Student: What surface does the binder cover? The target is a putative toxin-antitoxin system antitoxin component (TIGR02293 family) from Spirosomataceae, possibly just one domain of it.

Target sequence: MKQPIVLTRLQNPLDLIELSRKGLSRAAVDLVAKKLSLSDREMARILNISERTFHRYTPDTQLDTSSTERLLKLMLLYQHGEEVFANLEDFKPWMRQSMRIFGDKSALDLLDTVTGFEWVDNVLSRIEFGTYS

Starting 92-residue minibinder: SEIEELAKEFFPDEEDQEKFLEAVKEVEEGDDEAEEKFEELAEGMSLAEFADLFNKLFKIVKEKGNEELAEKVAEIQAKILLKLIFGDEEEQ

Predicted complex (target, then binder):
């Protein structure tokens, strides 16, 4: 079998929109950060939440629509990277490497912007599909 | 009760309502079996419905002053959502 059922559930834009509008909890952020090996500082930056505000949240604090969407997109980006690199542990270092294609920044450094998310994901697609079809 | 009304809102089947209510009590009592019950209930829901159910549950529990229970339930919700999204699951 190819893709997990979870990817199918989130490939429908309406499902992503509806989930973002309902919001995910601060606890979800902690579990994502642990799975992806990201610090609180990195997560706060990616979610566009000040570090001070982020540390005040309790586990049941509901993220707003924008922060939830960023969290979901982050999870999907890393899932895509896992597929391209065959496993998550090989993908993680790639996200942290300084690269000329990213203006001598890391892919991770770019994720505070929507453009950065799209750019990194496009690079992953290029690696995945290459010139062979 | 408010939690019973919530169960009726999300689960038309009385068996599912009872499972939800039992799972909430098990979290409150520190029983590890609650997560499995919530996972089974989530199989019949969209991700948005599942999040909505728990967001409303957090609100009810917090209004009653039980912040510890609200935090525990939020952690369980997050674990289940991550399994559904990053998933070790297949069509089981």
């Amino acid at each position: 079998m190819k893709q997990p059922i979870v990817l199918t559930r989130l490939q429908n834009p309406l499902d992503l929109i509806e989930l973002s509008r309902k919001g995910l909890s601060r606890a979800a952020v902690d579990l994502v950060a642990k799975k992806l090996s990201l610090s609180d500082r990195e997560m706060a930056r990616i979610l566009n939440i000040s570090e001070r505000t982020f540390h005040r949240y309790t586990p049941d604090t509901q993220l707003d629509t924008s922060s939830t969407e960023r969290l979901l997109k982050l999870m999907l980006l890393y899932q895509h990277g896992e597929e391209v690199f065959a496993n998550l542990e090989d993908f993680k270092p790639w996200m942290r490497q300084s690269m000329r294609i990213f203006g001598d920044k890391s892919a991770l450094d770019l994720l505070d912007t929507v453009t950065g998310f799209e750019w990194v994901d496009n690079v992953l697609s290029r690696i995945e599909f290459g010139t062979y079809s | 009760s408010e939690i019973e009304e919530l169960a009726k809102e999300f689960f038309p089947d009385e068996e599912d309502q009872e499972k939800f209510l039992e799972a909430v009590k098990e979290v409150e009592e520190g029983d590890d079996e609650a997560e499995e019950k919530f996972e089974e209930l989530a199989e019949g829901m969209s991700l948005a419905e599942f999040a909505d159910l728990f967001n409303k549950l957090f609100k009810i529990v917090k209004e009653k002053g039980n912040e510890e229970l609200a935090e525990k339930v939020a952690e369980i919700q997050a674990k289940i959502l991550l399994k559904l999204i990053f998933g070790d699951e297949e069509e089981q």

Tutor: Binder helices 4 and 5 cover a largely hydrophobic patch that includes target L10, L19, L31 and M75, bordered by charged R9, E18, K22, K35 and D60. Every structure and every change in binding here is computed, with no measurement to confirm it. Each trial is compared with the incumbent, the best design so far.

Student: Trial 1 makes A74->G and I85->N in binder helix 5. A74 rests on target D60, while I85 packs on target L10 and M75 and forms a backbone hydrogen bond to Q79. For predicted binding, is this an upgrade or a downgrade?

Tutor: A large downgrade, with no reliable pose. Asparagine puts a polar group against hydrophobic partners, and glycine tends to destabilize helices, so either could be responsible.

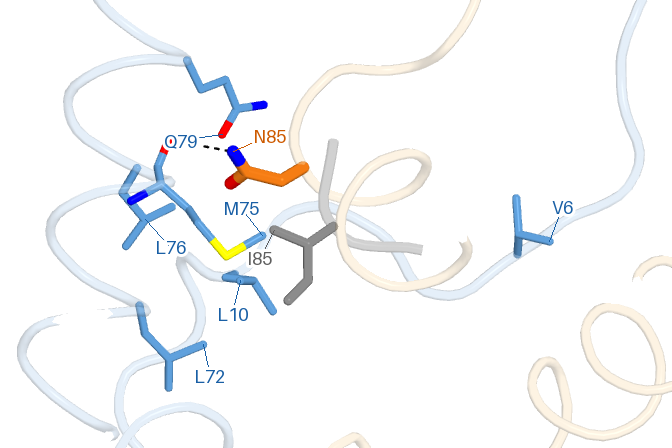
I85->N near target L10, M75 and Q79, with the old side chain gray, the new one orange and target residues blue. In every panel, a dashed line is a polar contact in that particular model; the text follows the consensus of the predictions, so the two can differ.

Student: Trial 2 combines A78->Y, L82->V, E89->M and E91->M. In helix 5, A78 touches target A27, A28 and L31, and L82 touches L31, V32 and M75. The loop glutamates have no steady partners. True or false: predicted binding changes very little.

Tutor: False; it deteriorates sharply, and no trustworthy pose emerges. Tyrosine may be too large for the space alanine occupies, but the mutations cannot be judged separately.

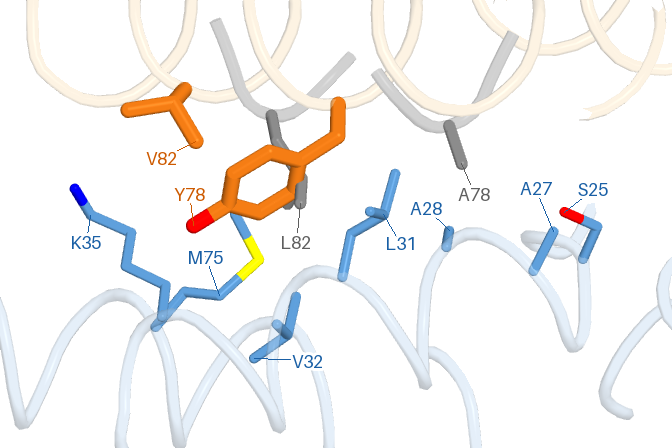
A78->Y and L82->V near target A27, A28, L31, V32 and M75.

Student: Trial 3 is A48->F in helix 4, where alanine touches target E18. Is it predicted to bind less or more avidly than the incumbent?

Tutor: Less avidly. The ring reaches target E18 and K22, and binder L47 picks up target V6. Those charged neighbors probably make a poor home for an aromatic ring, despite the added contact.

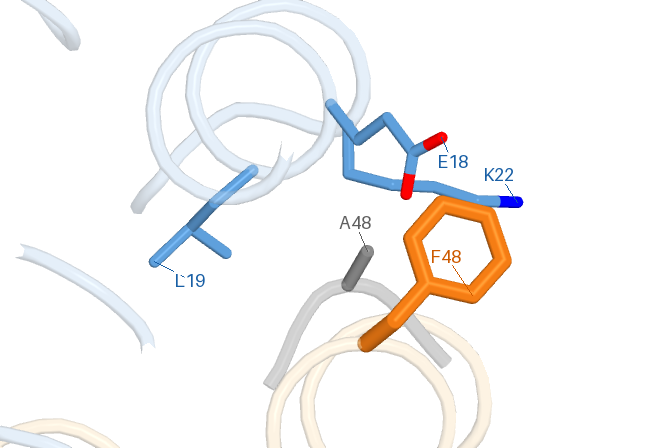
A48->F beside target E18, L19 and K22.

Student: Trial 4 is D52->A, also in helix 4. The aspartate packs against target K22 and forms a salt bridge with it. Upgrade or downgrade in the prediction?

Tutor: A downgrade. Alanine still touches K22 but cannot pair with its charge, which likely explains the loss. Binder E67 also ends up near the like charge of target D60.

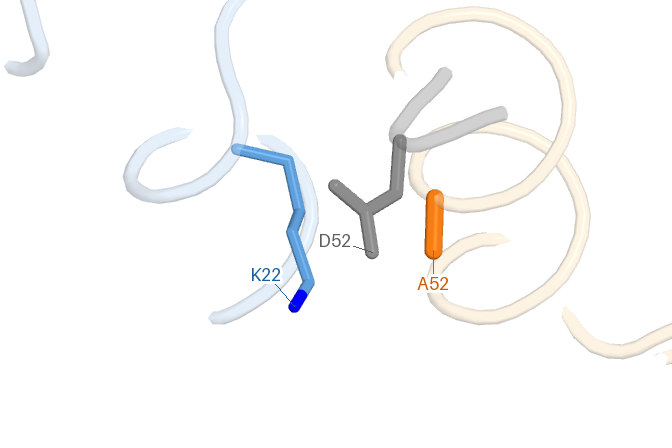
D52->A beside target K22.

Student: Trial 5 pairs A74->V with A78->I, replacing the alanines that face target D60 and the A27, A28, L31 cluster, respectively. True or false: modelled binding hardly changes.

Tutor: True, although the pose shifts. V74 now meets that cluster, and I78 touches target A28 and L31. Binder K62 loses its salt bridge to target D60, and binder L82 leaves target L31 and V32. The new packing may simply offset the losses.

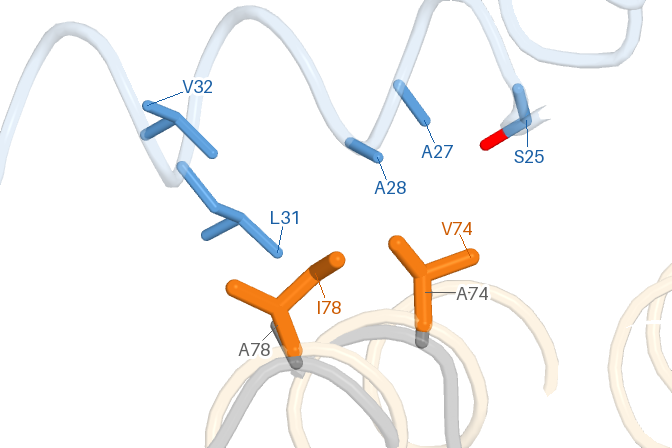
A74->V and A78->I near target A27, A28 and L31, with the old binder laid onto the new pose.

Student: Trial 6 brings E75->Q, A78->L, L84->M and E91->S. In helix 5, E75 grazes target A27, L31 and P59, A78 sits on its cluster, and L84 brushes target V6 and R9. E91 has no steady contact. Is predicted binding less or more avid?

Tutor: Far less avid, and the model finds no convincing pose. Crowding at binder position 78 is a suspect, but isoleucine was accommodated there alongside V74, so size alone is an incomplete explanation.

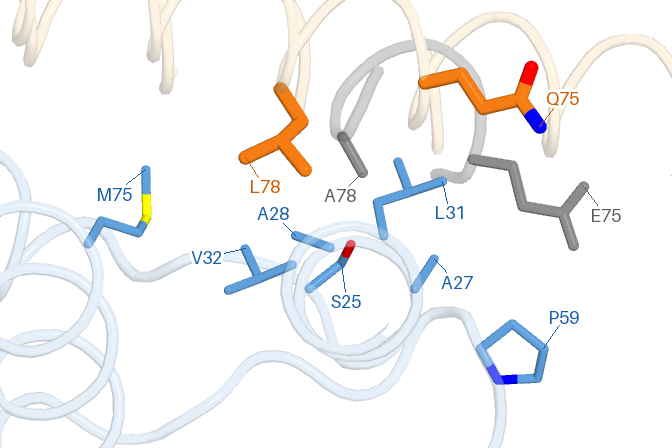
A78->L and E75->Q near target A27, A28, L31 and P59.

Student: Trial 7 is F86->M in helix 5. The ring lies against target K35, L36 and M75. Is that a predicted upgrade or downgrade?

Tutor: A large upgrade, and it becomes the incumbent. Methionine keeps K35 and M75 but gives up L36, while binder L82 loses target V32. The contacts alone don't explain the gain; perhaps a slim, flexible chain fits more easily than a rigid ring.

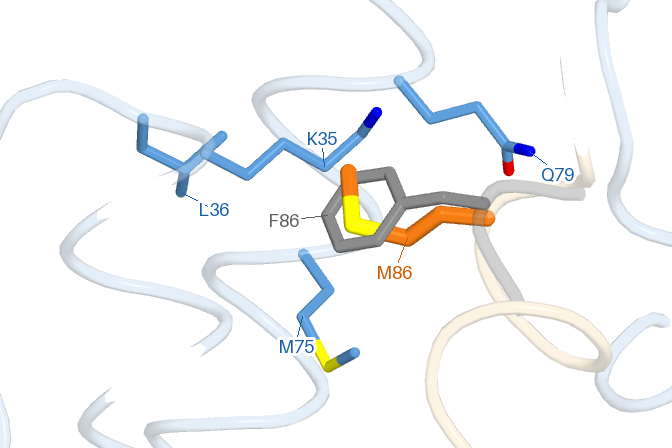
F86->M among target K35, L36, M75 and Q79.

Student: Trial 8 makes A42->G, L47->F, A74->L and L84->I. A42, in helix 3, has no steady contact. L47, in helix 4, packs on target L10 and L19, A74 rests on D60, and L84 skims V6 and R9. True or false: predicted binding stays much the same.

Tutor: False; it deteriorates. F47 and L74 keep their partners, while G42 and I84 have no steady ones. Binder M86 gains target L36 and Y78, but binder N55, E71 and A78 lose target Q62, P59 and A27, respectively. The bulkier residues may unsettle the fit, though none is tested alone.

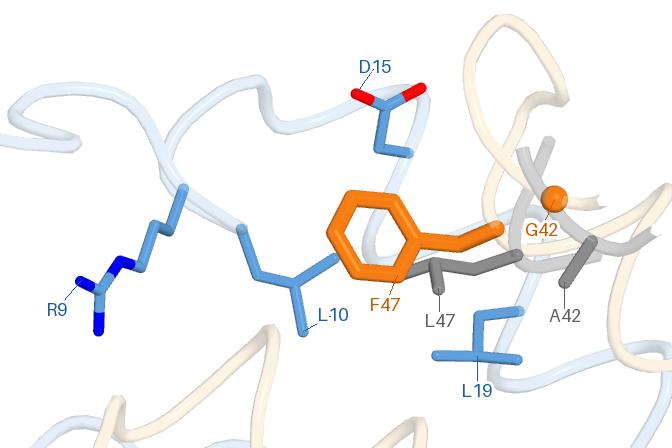
L47->F and A42->G near target R9, L10, D15 and L19.

Student: Trial 9 is A48->Q, again at the alanine touching target E18. Less or more avid, according to the model?

Tutor: Less avid. Glutamine touches E18 without gaining a hydrogen bond. Since an aromatic and a polar replacement both do worse, the position probably prefers a small residue.

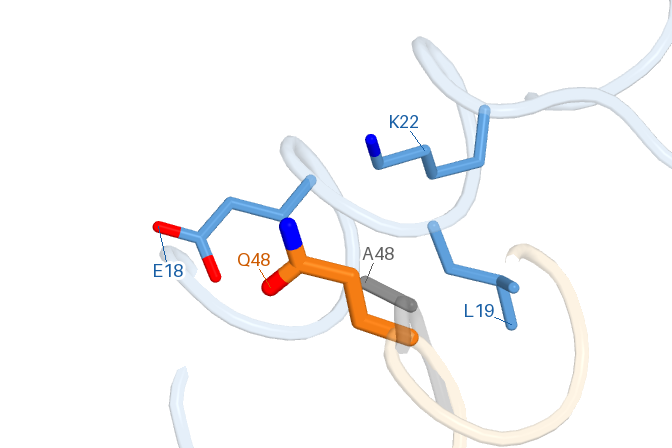
A48->Q beside target E18, L19 and K22.

Student: Trial 10 is S46->T, at a loop serine with no steady target contact. A computed upgrade or downgrade?

Tutor: Neither; a sideways move, so the incumbent stays. Threonine finds no partner either, and binder L81 slips off target L24 at little apparent cost.

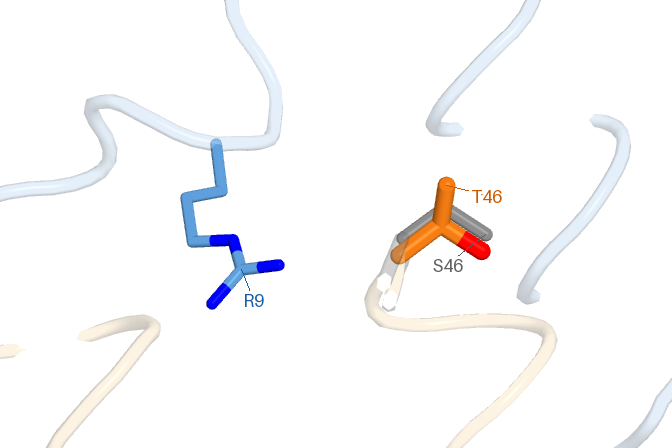
S46->T near target R9.

Student: Trial 11 couples K79->R with L82->V in helix 5. In the incumbent, K79 packs on target L31, and L82 on L31 and K35. True or false: the expected binding changes very little.

Tutor: False; it improves, and both mutations carry forward. R79 stays on L31, while V82 meets target A28, L31 and M75. Binder L81 again loses target L24. The shorter valine may nestle better among these hydrophobic residues, though arginine could contribute. This also suggests that valine was not the main problem in trial 2.

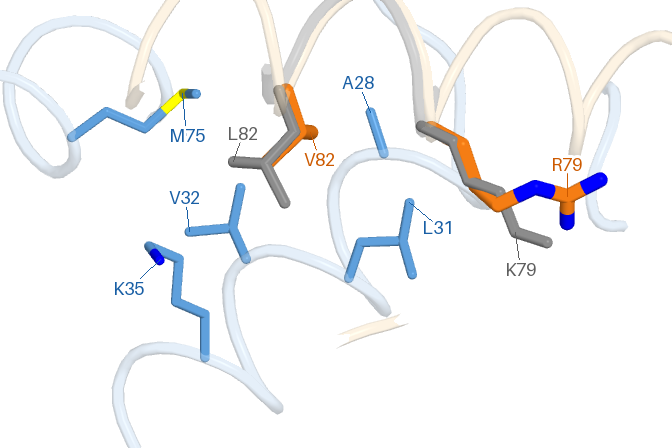
L82->V and K79->R near target A28, L31, K35 and M75.

Student: Trial 12 is I3->V in helix 1, where isoleucine has no steady target contact. Is the variant predicted to bind less or more avidly?

Tutor: About equally avidly, and it is not kept. Valine is also clear of the target, so trimming one carbon presumably matters little.

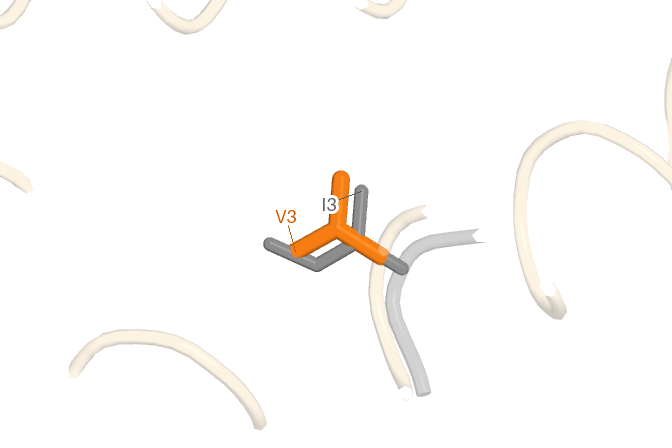
I3->V, with no target residue close enough to draw.

Student: Trial 13 makes D52->S and V82->M. D52 forms the salt bridge to target K22, and V82 packs on A28, L31 and M75. Upgrade or downgrade for modelled binding?

Tutor: A downgrade. Serine touches K22 without the charge pairing. M82 trades target A28 and M75 for V32 and K35, and binder L84 gains target R9. Losing the bridge is a likely cause, given trial 4, but methionine may share the blame.

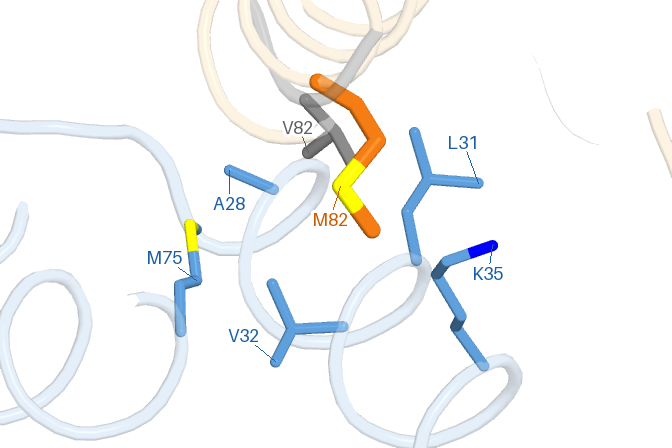
V82->M near target A28, L31, V32, K35 and M75.

Student: Trial 14 combines G30->K, E40->K, F58->V and Q77->V. G30, in a loop, and E40, in helix 3, have no steady contacts. F58, in helix 4, lies on target D60, and Q77, in helix 5, grazes target S25. True or false: predicted binding barely moves.

Tutor: False; it improves, making this the incumbent. V58 still touches D60, the lysines and V77 have no steady partners, and binder E75 now packs on target P59. A smaller side chain may fit better beside D60, or the altered charge may help, but no mutation can be singled out.

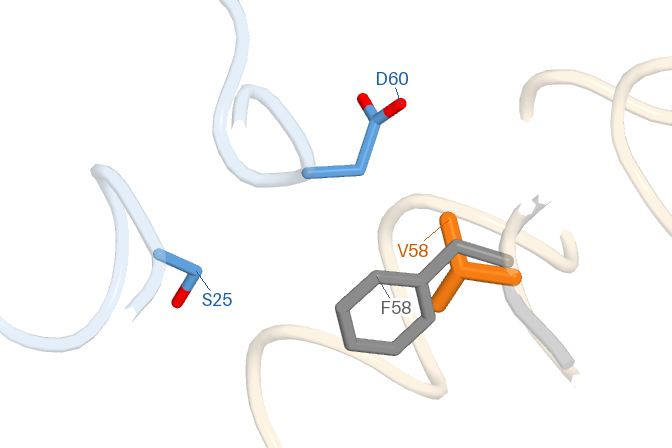
F58->V near target S25 and D60.

Student: Trial 15 is L81->V in helix 5, where leucine only brushes target L24. Less or more avid in the prediction?

Tutor: About equally avid, so the incumbent stands. Valine does pack on L24, but that contact seems to count for little.

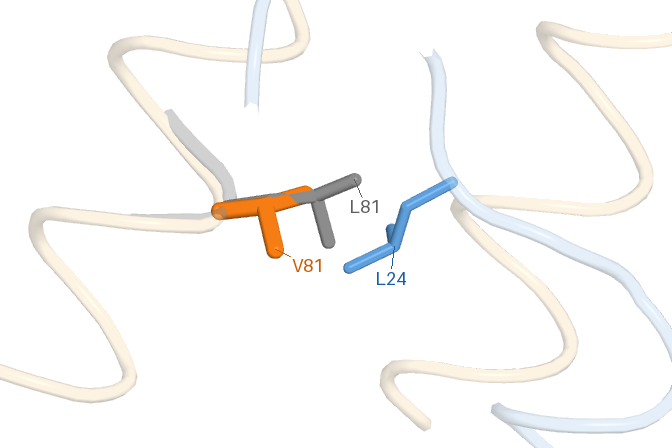
L81->V beside target L24.

Student: Trial 16 makes A48->L, R79->Q, L84->E and I85->F. A48 touches target E18, R79 touches L31, and L84 skims V6 and R9. I85 packs on L10 and M75, with its backbone bond to target Q79. A predicted upgrade or downgrade?

Tutor: A large downgrade, with a shifted pose. L48 adds target L19, binder Q79 keeps L31, and F85 adds target L72 and L76. E84 meets target P4, I5 and L7, hydrogen bonding to the I5 backbone. Meanwhile, binder M45 loses its backbone bond to target R9, and binder N55 and V58 leave target Q62 and D60. The bulkier residues may push the binder out of its seat.

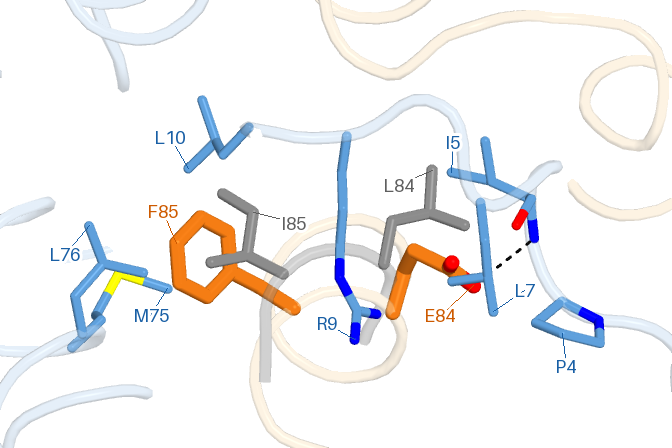
I85->F and L84->E near target P4, I5, L7, L10, M75 and L76.

Student: Trial 17 pairs A74->I with I85->V. A74 rests on target D60, and I85 holds L10, M75 and the backbone bond to Q79. True or false: computed binding changes very little.

Tutor: False; it deteriorates greatly. I74 still touches D60, and V85 packs on target L10, M75 and L76, but the bond to Q79 is gone. Binder N55 loses its hydrogen bond to target G23 and its contact with Q62, and V58 leaves D60. Either mutation could be disturbing these polar anchors.

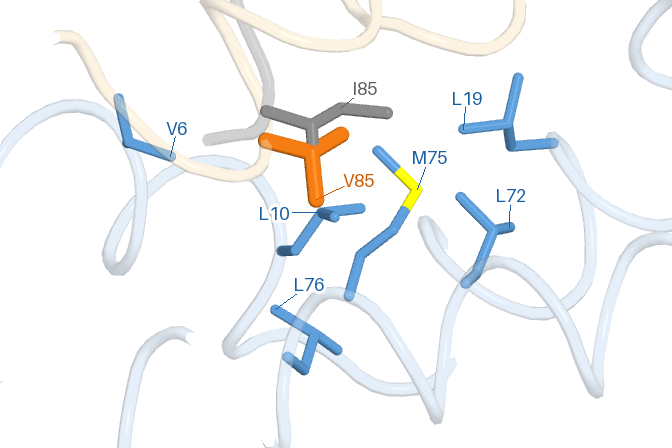
I85->V near target L10, M75 and L76.

Student: Which design is best overall?

Tutor: The one from trial 14, which carries G30->K, E40->K, F58->V, Q77->V, K79->R, L82->V and F86->M. It is predicted to bind far better than the start, with a confidently modelled interface.

Final sequence: SEIEELAKEFFPDEEDQEKFLEAVKEVEEKDDEAEEKFEKLAEGMSLAEFADLFNKLVKIVKEKGNEELAEKVAEIVARILVKLIMGDEEEQ

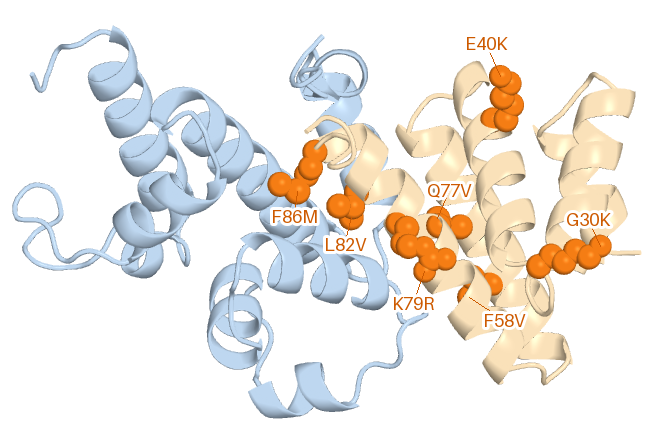
The final complex, with the target pale blue, the binder pale orange and side chains that differ from the start as orange spheres.

Student: So what does this target want from a binder?

Tutor: The predictions favor well-fitted hydrophobic side chains of modest size. Flexible methionine at binder 86, against target K35 and M75, is the clearest gain. Valine at 82, alongside R79, suits the target L31 patch. L47 and I85 cover target L10, and every variant replacing I85 fares far worse, though always with other mutations present.

Around that core, the predictions favor an acidic residue at binder 52 to pair with target K22. The best design also keeps binder N55 bonded to the target K22 and G23 backbone, binder K62 paired with target D60, and backbone bonds from binder A42 and M45 to target R9.

Alanine is the favored choice at binder 48 and the safest at 74 and 78, where no replacement brings a predicted gain. Avoid removing the charge at 52 or adding bulk merely to touch more of the target, since extra contacts here often accompany weaker predicted binding.